A binder for this site had to cover exposed nonpolar side chains while accommodating the charged and amide groups beside them, on a surface made of helix, strand and loop. The target was a cytoplasmic protein from Pseudomonadota.

Target sequence: MAEDRNQDPQMDAEGLYQEDNFTDRRVGAIRRLSPVRADGSADPGRPVLFIGQAEIMTNMGPVPINFEIEGQTLADAVIGFAPAAQVAIERTVQQIQEMRRQQASQLVVPQGPVPGITGGRGGGKIQMP

The starting design was a helical minibinder of 92 residues: SSREKAREAIRLARELAEVDLDDDEAFRRIAREIDDVLEDLARENPGDSIFRRVHRIINLIAKLYEEGMLSERNKDYFLSSMISMLERYLAQ

Predicted structure:
């Protein structure tokens, strides 16, 4: 029973989606996630999802953003792209501000560009004594 | 009037687009003027979400500036978005 196979990422056959990518070649892209069964047939019991993808250039380099867009159709997602992107950019800036406050404590393992690692609670704020 | 303030906000946004980001005094002055005009617009028109939306854009620009994340490219993007929304308002 002690196989390293338990450490390998396993794809979730019940969570499969067919992805379609749409871009205007200017502001970004929208991925449409259409649920499918393991045999590739449509799974109408799960909702279609839309993920917006954009990248903004900053003085510190590019900042990638991905965000959910509410809607049932691609047309809905196109309309909702800009306001969802704005919210996502605002959240990203707040997250960077929190990481900078944590790093101001100076005695913690560096938390560089790894967004999933936080040293704290309530949005990742920790100030070292 | 609200329409006159919207035209003023557009003028200021175009002026800010031309400001060198290294000119801190000019940037901060013009950004404060835009914020003041848009705050008045939002307060005078509480049922119209467009003015809250453009007010959020100038606040985002200011936040990016304070964090050292504002580039000429993202400044141009956000100011163009603000101008476009205000121009659509004026076209009504």

All structures and binding outcomes described here were predicted, and none was measured. The starting design could not be placed on the target with any certainty. At each step, a script made one or more substitutions in the best design so far.

The first step, L70->Y/S71->A/R56->Q, weakened predicted affinity relative to the start. It put a larger aromatic side chain into a binder loop, removed a hydroxyl next to it, and took a positive charge off helix 3. Neither design had a reliable binding mode, so contacts could not explain the difference. The starting sequence was kept.

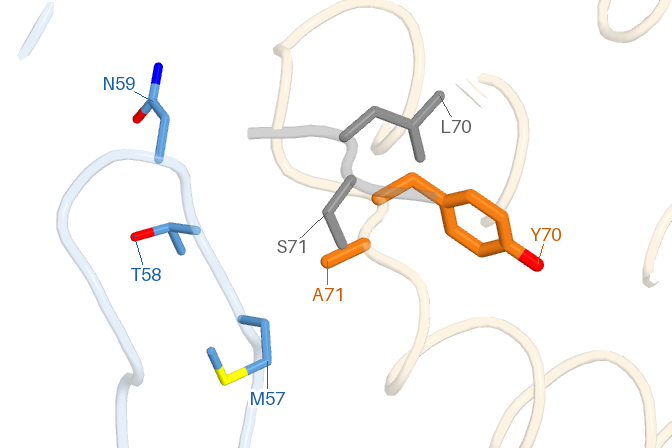
Binder substitutions S71->A/L70->Y near target M57, T58 and N59, with old side chains in gray, new ones in orange and target residues in blue. The close-ups each come from a single predicted structure, whose polar contacts are dashed; some don't hold up in repeat predictions, and the text doesn't count them.

Owing to G68->D/S71->V/K75->R, the modelled complex strengthened, and a credible binding mode emerged. In the binder loop, D68 made a backbone hydrogen bond to target N59, and V71 rested against target T58 and N59. Binder R75, on helix 4, had no lasting contact. Valine plausibly gave the target loop more nonpolar surface to lie against than serine had, though no substitution was tested alone. All three were carried forward.

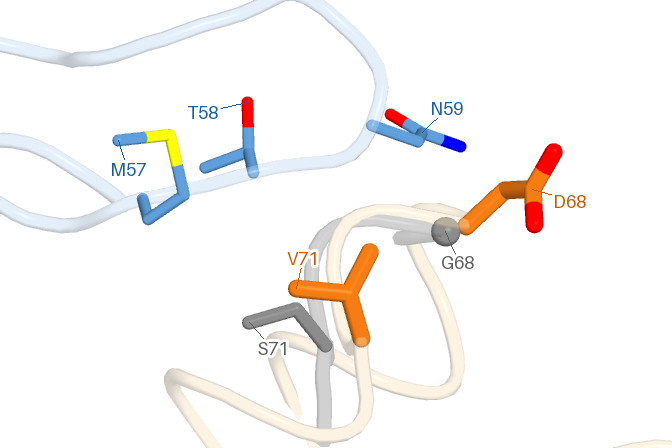
Binder substitutions S71->V/G68->D beside target M57, T58 and N59.

With R56->W/I57->P/E67->L in helix 3, the binder was predicted to underperform the best design so far. Binder W56 lay against target Q86 and E90 and hydrogen-bonded to the latter, but arginine's salt bridge to E90 was gone. Binder L67 gave up glutamate's hydrogen bond to target Q97 and its salt bridge to R100. Proline lost a faint contact with target Q86 and may have distorted the helix. The binder shifted, separating its L60 from target E90 and its F78 from target I89, and the variant was dropped.

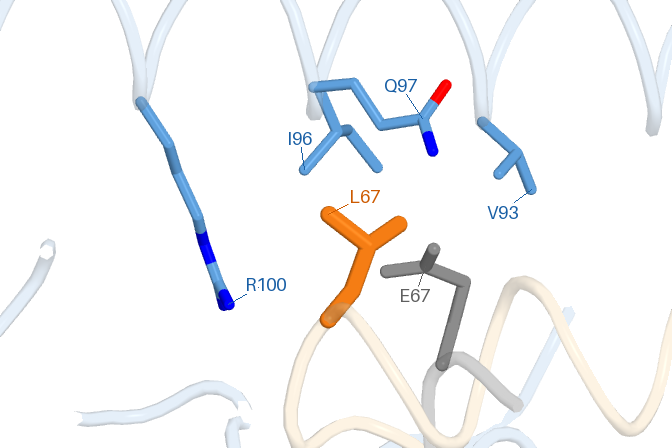
Binder substitution E67->L with target V93, I96, Q97 and R100.

On the next prediction, R56->A/E67->D/D68->R made binding much weaker and left no dependable placement. Alanine could not replace the salt bridge from binder R56 to target E90. Aspartate kept the charge at binder position 67 but had less reach toward target Q97 and R100, while arginine reversed the charge beside target N59. Any of these could have contributed, and none was kept.

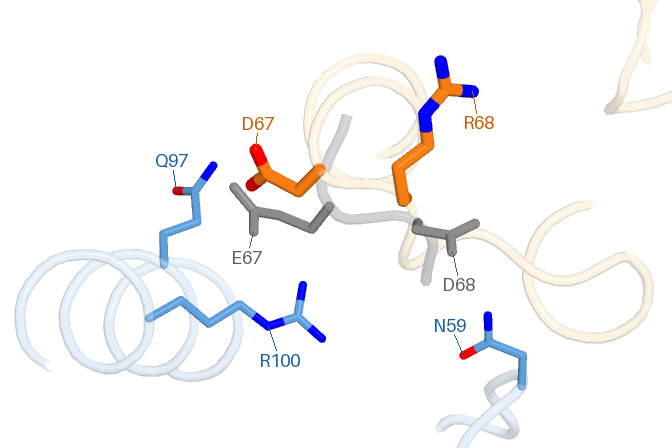
Binder substitutions E67->D/D68->R, laid onto the earlier design's pose, with target N59, Q97 and R100.

As modelled, R56->K/D68->H/N74->V appeared to compromise binding and was set aside. Binder N74, on helix 4, had touched target I56 and hydrogen-bonded to the backbone of M57, a bond that a valine side chain could not make. The other substitutions altered the binder's partners for target E90 and N59. The variant's position was too uncertain to show which change mattered.

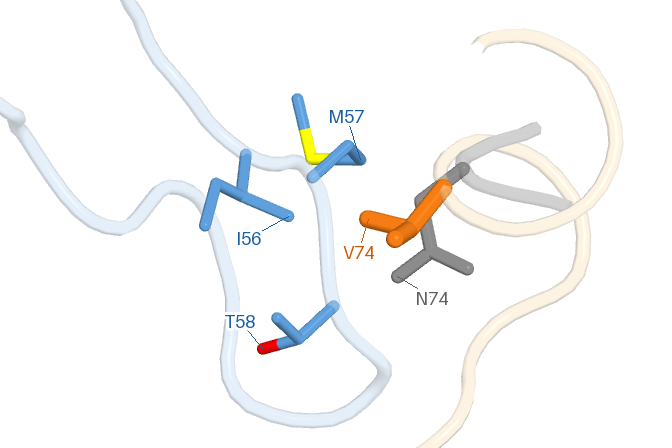
Binder substitution N74->V, superimposed on the earlier design's pose, with target I56, M57 and T58.

The substitutions R53->P/I57->V/E67->I greatly weakened predicted affinity, leaving no well-defined complex, and were discarded. Binder R53 had lain against target P83 and made a backbone hydrogen bond to Q86, which binder I57 grazed. Proline, lacking an amide hydrogen, may have disturbed this part of helix 3. Farther along, isoleucine had no polar group with which to replace the bonds from binder E67 to target Q97 and R100.

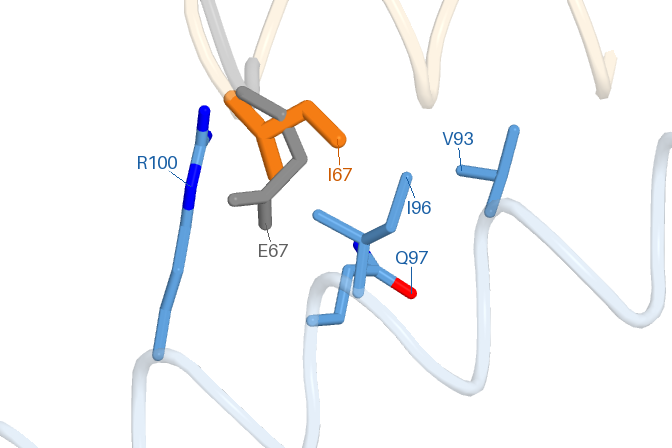
Binder substitution E67->I, laid onto the earlier design's pose, with target V93, I96, Q97 and R100.

After L60->A/V71->L/R73->Q, the computed complex weakened sharply and lost its defined arrangement. Binder L60 had sat against I89, E90 and V93 on the target helix. Binder V71 had covered target T58 and N59, and binder R73 had leaned on target M57. Packing was thus altered in several places at once, so this step alone could not identify the cause. The variant was not retained.

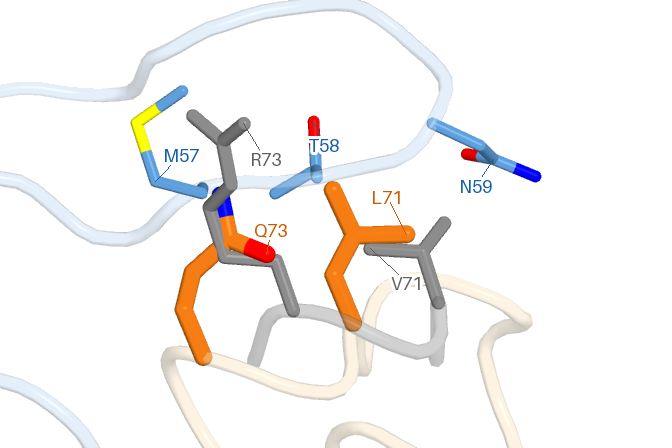
Binder substitutions V71->L/R73->Q near target M57, T58 and N59.

With only L60->A in place, the binder was predicted to fall far short of the best design so far, again without a reliable placement. Shortening this side chain was enough to produce a large loss, probably because a methyl group could not span the nonpolar patch formed by target I89 and V93. The preceding step therefore said little about its other two substitutions. Leucine stayed.

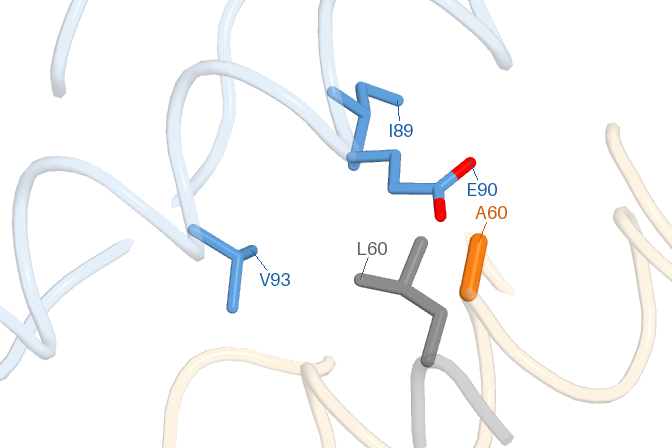
Binder substitution L60->A opposite target I89, E90 and V93.

By prediction, R56->K/L64->I/E67->K made binding much weaker, and no trustworthy complex remained. Lysine at binder position 67 put a positive charge where glutamate had paired with target R100, making repulsion a reasonable suspect. However, the step also shortened the binder's partner for target E90 and placed a beta-branched residue, less suited to a helix, at a contact with target V93. All three substitutions were left behind.

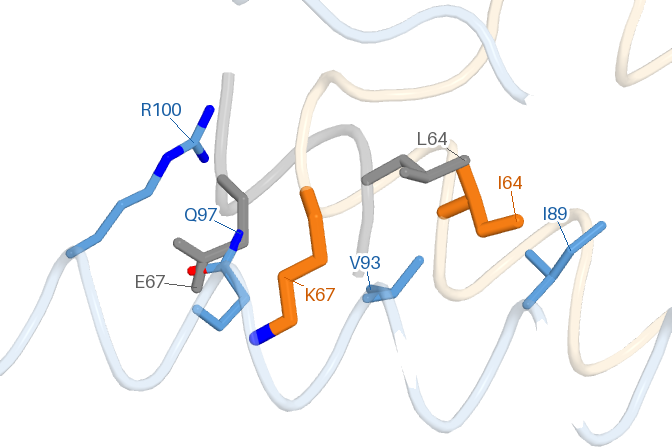
Binder substitutions E67->K/L64->I with target I89, V93, Q97 and R100.

In the models, L64->M/R73->E/N74->T appeared to boost binding greatly, and this variant became the best design so far. The local contacts changed little: binder M64 still met target V93, and binder E73 still lay against target M57. Binder T74 kept the hydrogen bond to the M57 backbone but lost the packing against target I56.

The binder as a whole moved, however. Its K63 now reached target V93, its V71 reached target M57, and its M69 formed a main-chain to main-chain hydrogen bond with target N59. Flexible methionine and compact threonine may have allowed a closer fit, but the gain could only be assigned to the three substitutions together.

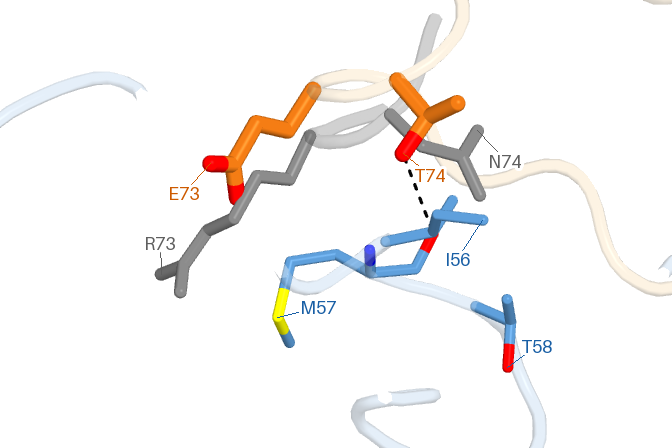
Binder substitutions N74->T/R73->E beside target I56, M57 and T58.

The substitution N59->R, at the binder's own position 59 in helix 3, left predicted affinity about as it was. Neither asparagine nor arginine made a persistent contact with the target, so the added length and charge presumably had nothing to act on. Asparagine was retained.

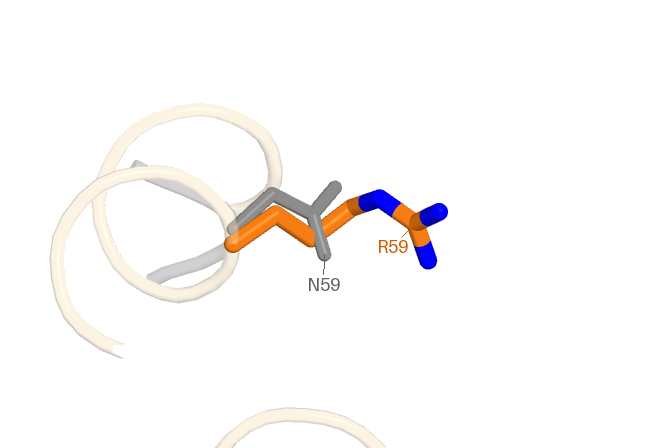
Binder substitution N59->R, with no target residue close enough to be drawn.

Following M69->L, the modelled complex held about as well as before. Both side chains nestled among target T58, M60, V93 and I96, between the target's loop and helix, and the main-chain bond to target N59 persisted. Binder L70 gained a backbone hydrogen bond to that same asparagine without evident benefit. The pocket seemed to accept either of these similarly sized nonpolar residues, and methionine remained.

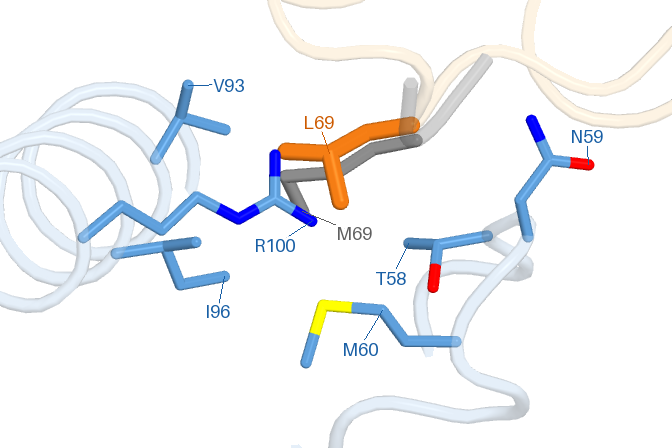
Binder substitution M69->L among target T58, N59, M60, V93, I96 and R100.

With K63->R in helix 3, the binder was expected to roughly match the best design so far. Its position shifted, but arginine lay along target V93 and Q97 just as lysine had. Both residues offered a long aliphatic stem with a positive tip, which probably made them interchangeable here. The substitution was not adopted.

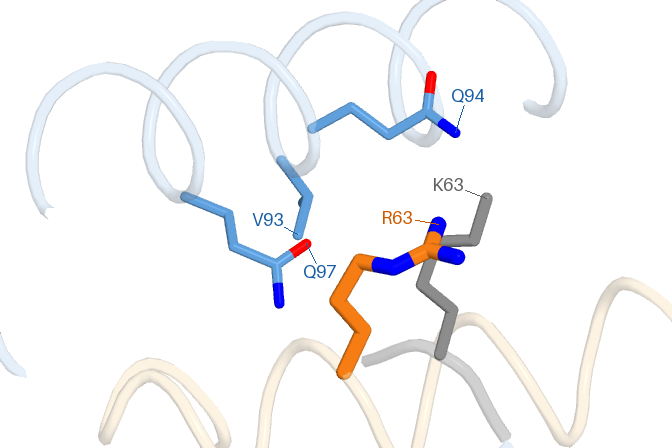
Binder substitution K63->R near target V93, Q94 and Q97.

On the following prediction, I57->M/L60->F/L70->V made binding far weaker, with no convincing placement, and was dropped. Binder I57 and L70 had only brushed target Q86 and N59, respectively, whereas binder L60 had been seated against target I89, E90 and V93. A rigid phenyl ring may have fitted that patch poorly. Together with the alanine result, this suggested a need for leucine's size and shape, although phenylalanine was never tested alone.

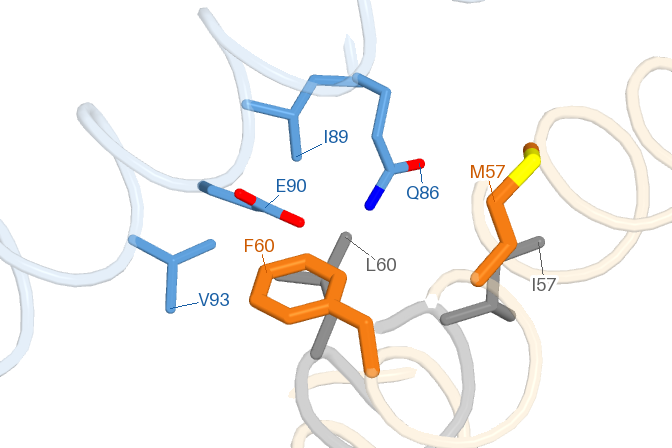
Binder substitutions L60->F/I57->M opposite target Q86, I89, E90 and V93.

As computed, I57->L appeared to improve binding, and it was carried forward. Isoleucine at this helix 3 position had only skimmed target Q86, whereas leucine packed against it. Moving the branch one carbon outward probably brought nonpolar surface closer to the glutamine's methylene groups. The earlier proline, valine and methionine variants had all included other substitutions, so only this step isolated the position.

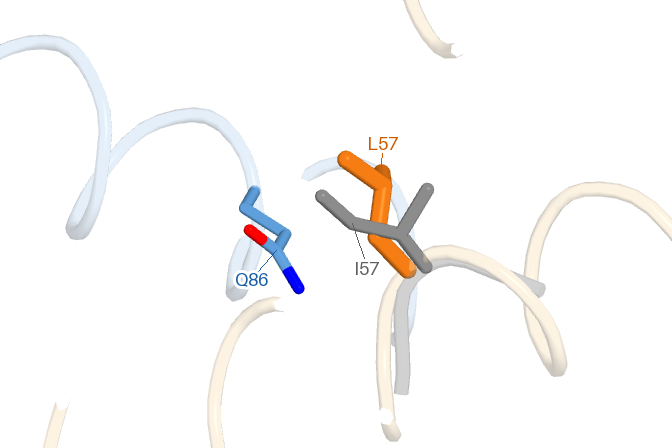
Binder substitution I57->L beside target Q86.

The combination K63->S/L70->I/V71->S greatly lowered predicted affinity and was not kept. Binder K63 had packed against target V93 and, in this design, hydrogen-bonded to target Q94, while serine scarcely reached the target helix. Binder S71 touched target M57 and bonded to its backbone, but no longer covered T58 and N59. Binder position 70 stayed marginal. Elsewhere, binder E67 gained packing against target R100, but binder R53 lost its hold on target P83 and Q86. The new contacts apparently could not make up for those lost.

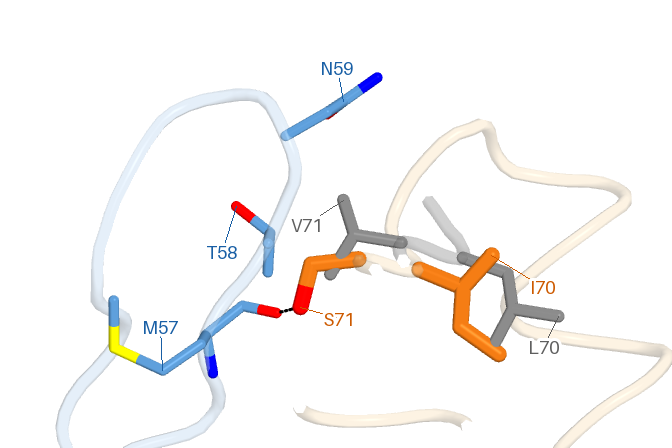
Binder substitutions V71->S/L70->I near target M57, T58 and N59.

The best design overall combined G68->D/S71->V/K75->R, L64->M/R73->E/N74->T and I57->L. It had a confidently modelled interface and was predicted to bind far better than the start.

Final sequence: SSREKAREAIRLARELAEVDLDDDEAFRRIAREIDDVLEDLARENPGDSIFRRVHRLINLIAKMYEEDMLVEETRDYFLSSMISMLERYLAQ

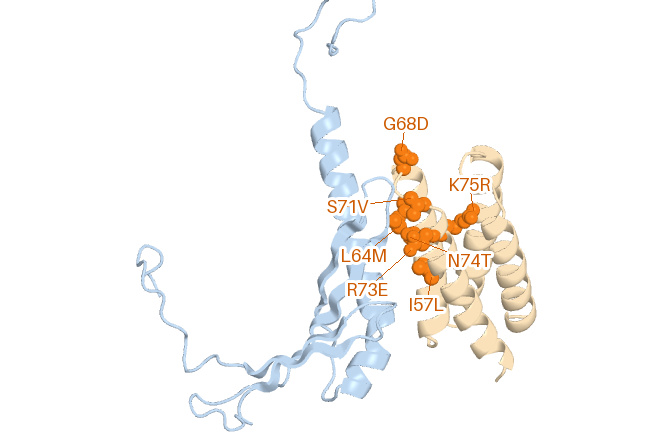
The whole final complex, with the target in pale blue, the binder in pale orange and side chains that differ from the start as orange spheres.

The predictions favored a binder that laid helix 3 along the target helix, with nonpolar residues at the center. The clearest evidence was for leucine at binder position 60, against target I89 and V93, and at position 57, against target Q86. Binder M64 and F78 added cover over the same nonpolar patch. Long polar side chains surrounded this core: binder R53 met target Q86, binder R56 paired with target E90, and binder E67 engaged target Q97 and R100. Either lysine or arginine served at binder position 63.

Along the target's strand and loop, the models favored hydrogen bonds from binder D68 and the M69 backbone to target N59, and from binder T74 to the backbone of target M57, whose side chain lay near binder E73. Packing came from methionine or leucine at binder position 69 and valine at 71. The firmest thing to avoid was shrinking binder L60 to alanine. Prolines in helix 3, an aromatic ring at 60, serines at 63 and 71, and replacements for R56 or E67 were also disfavored, though each was seen only alongside other substitutions.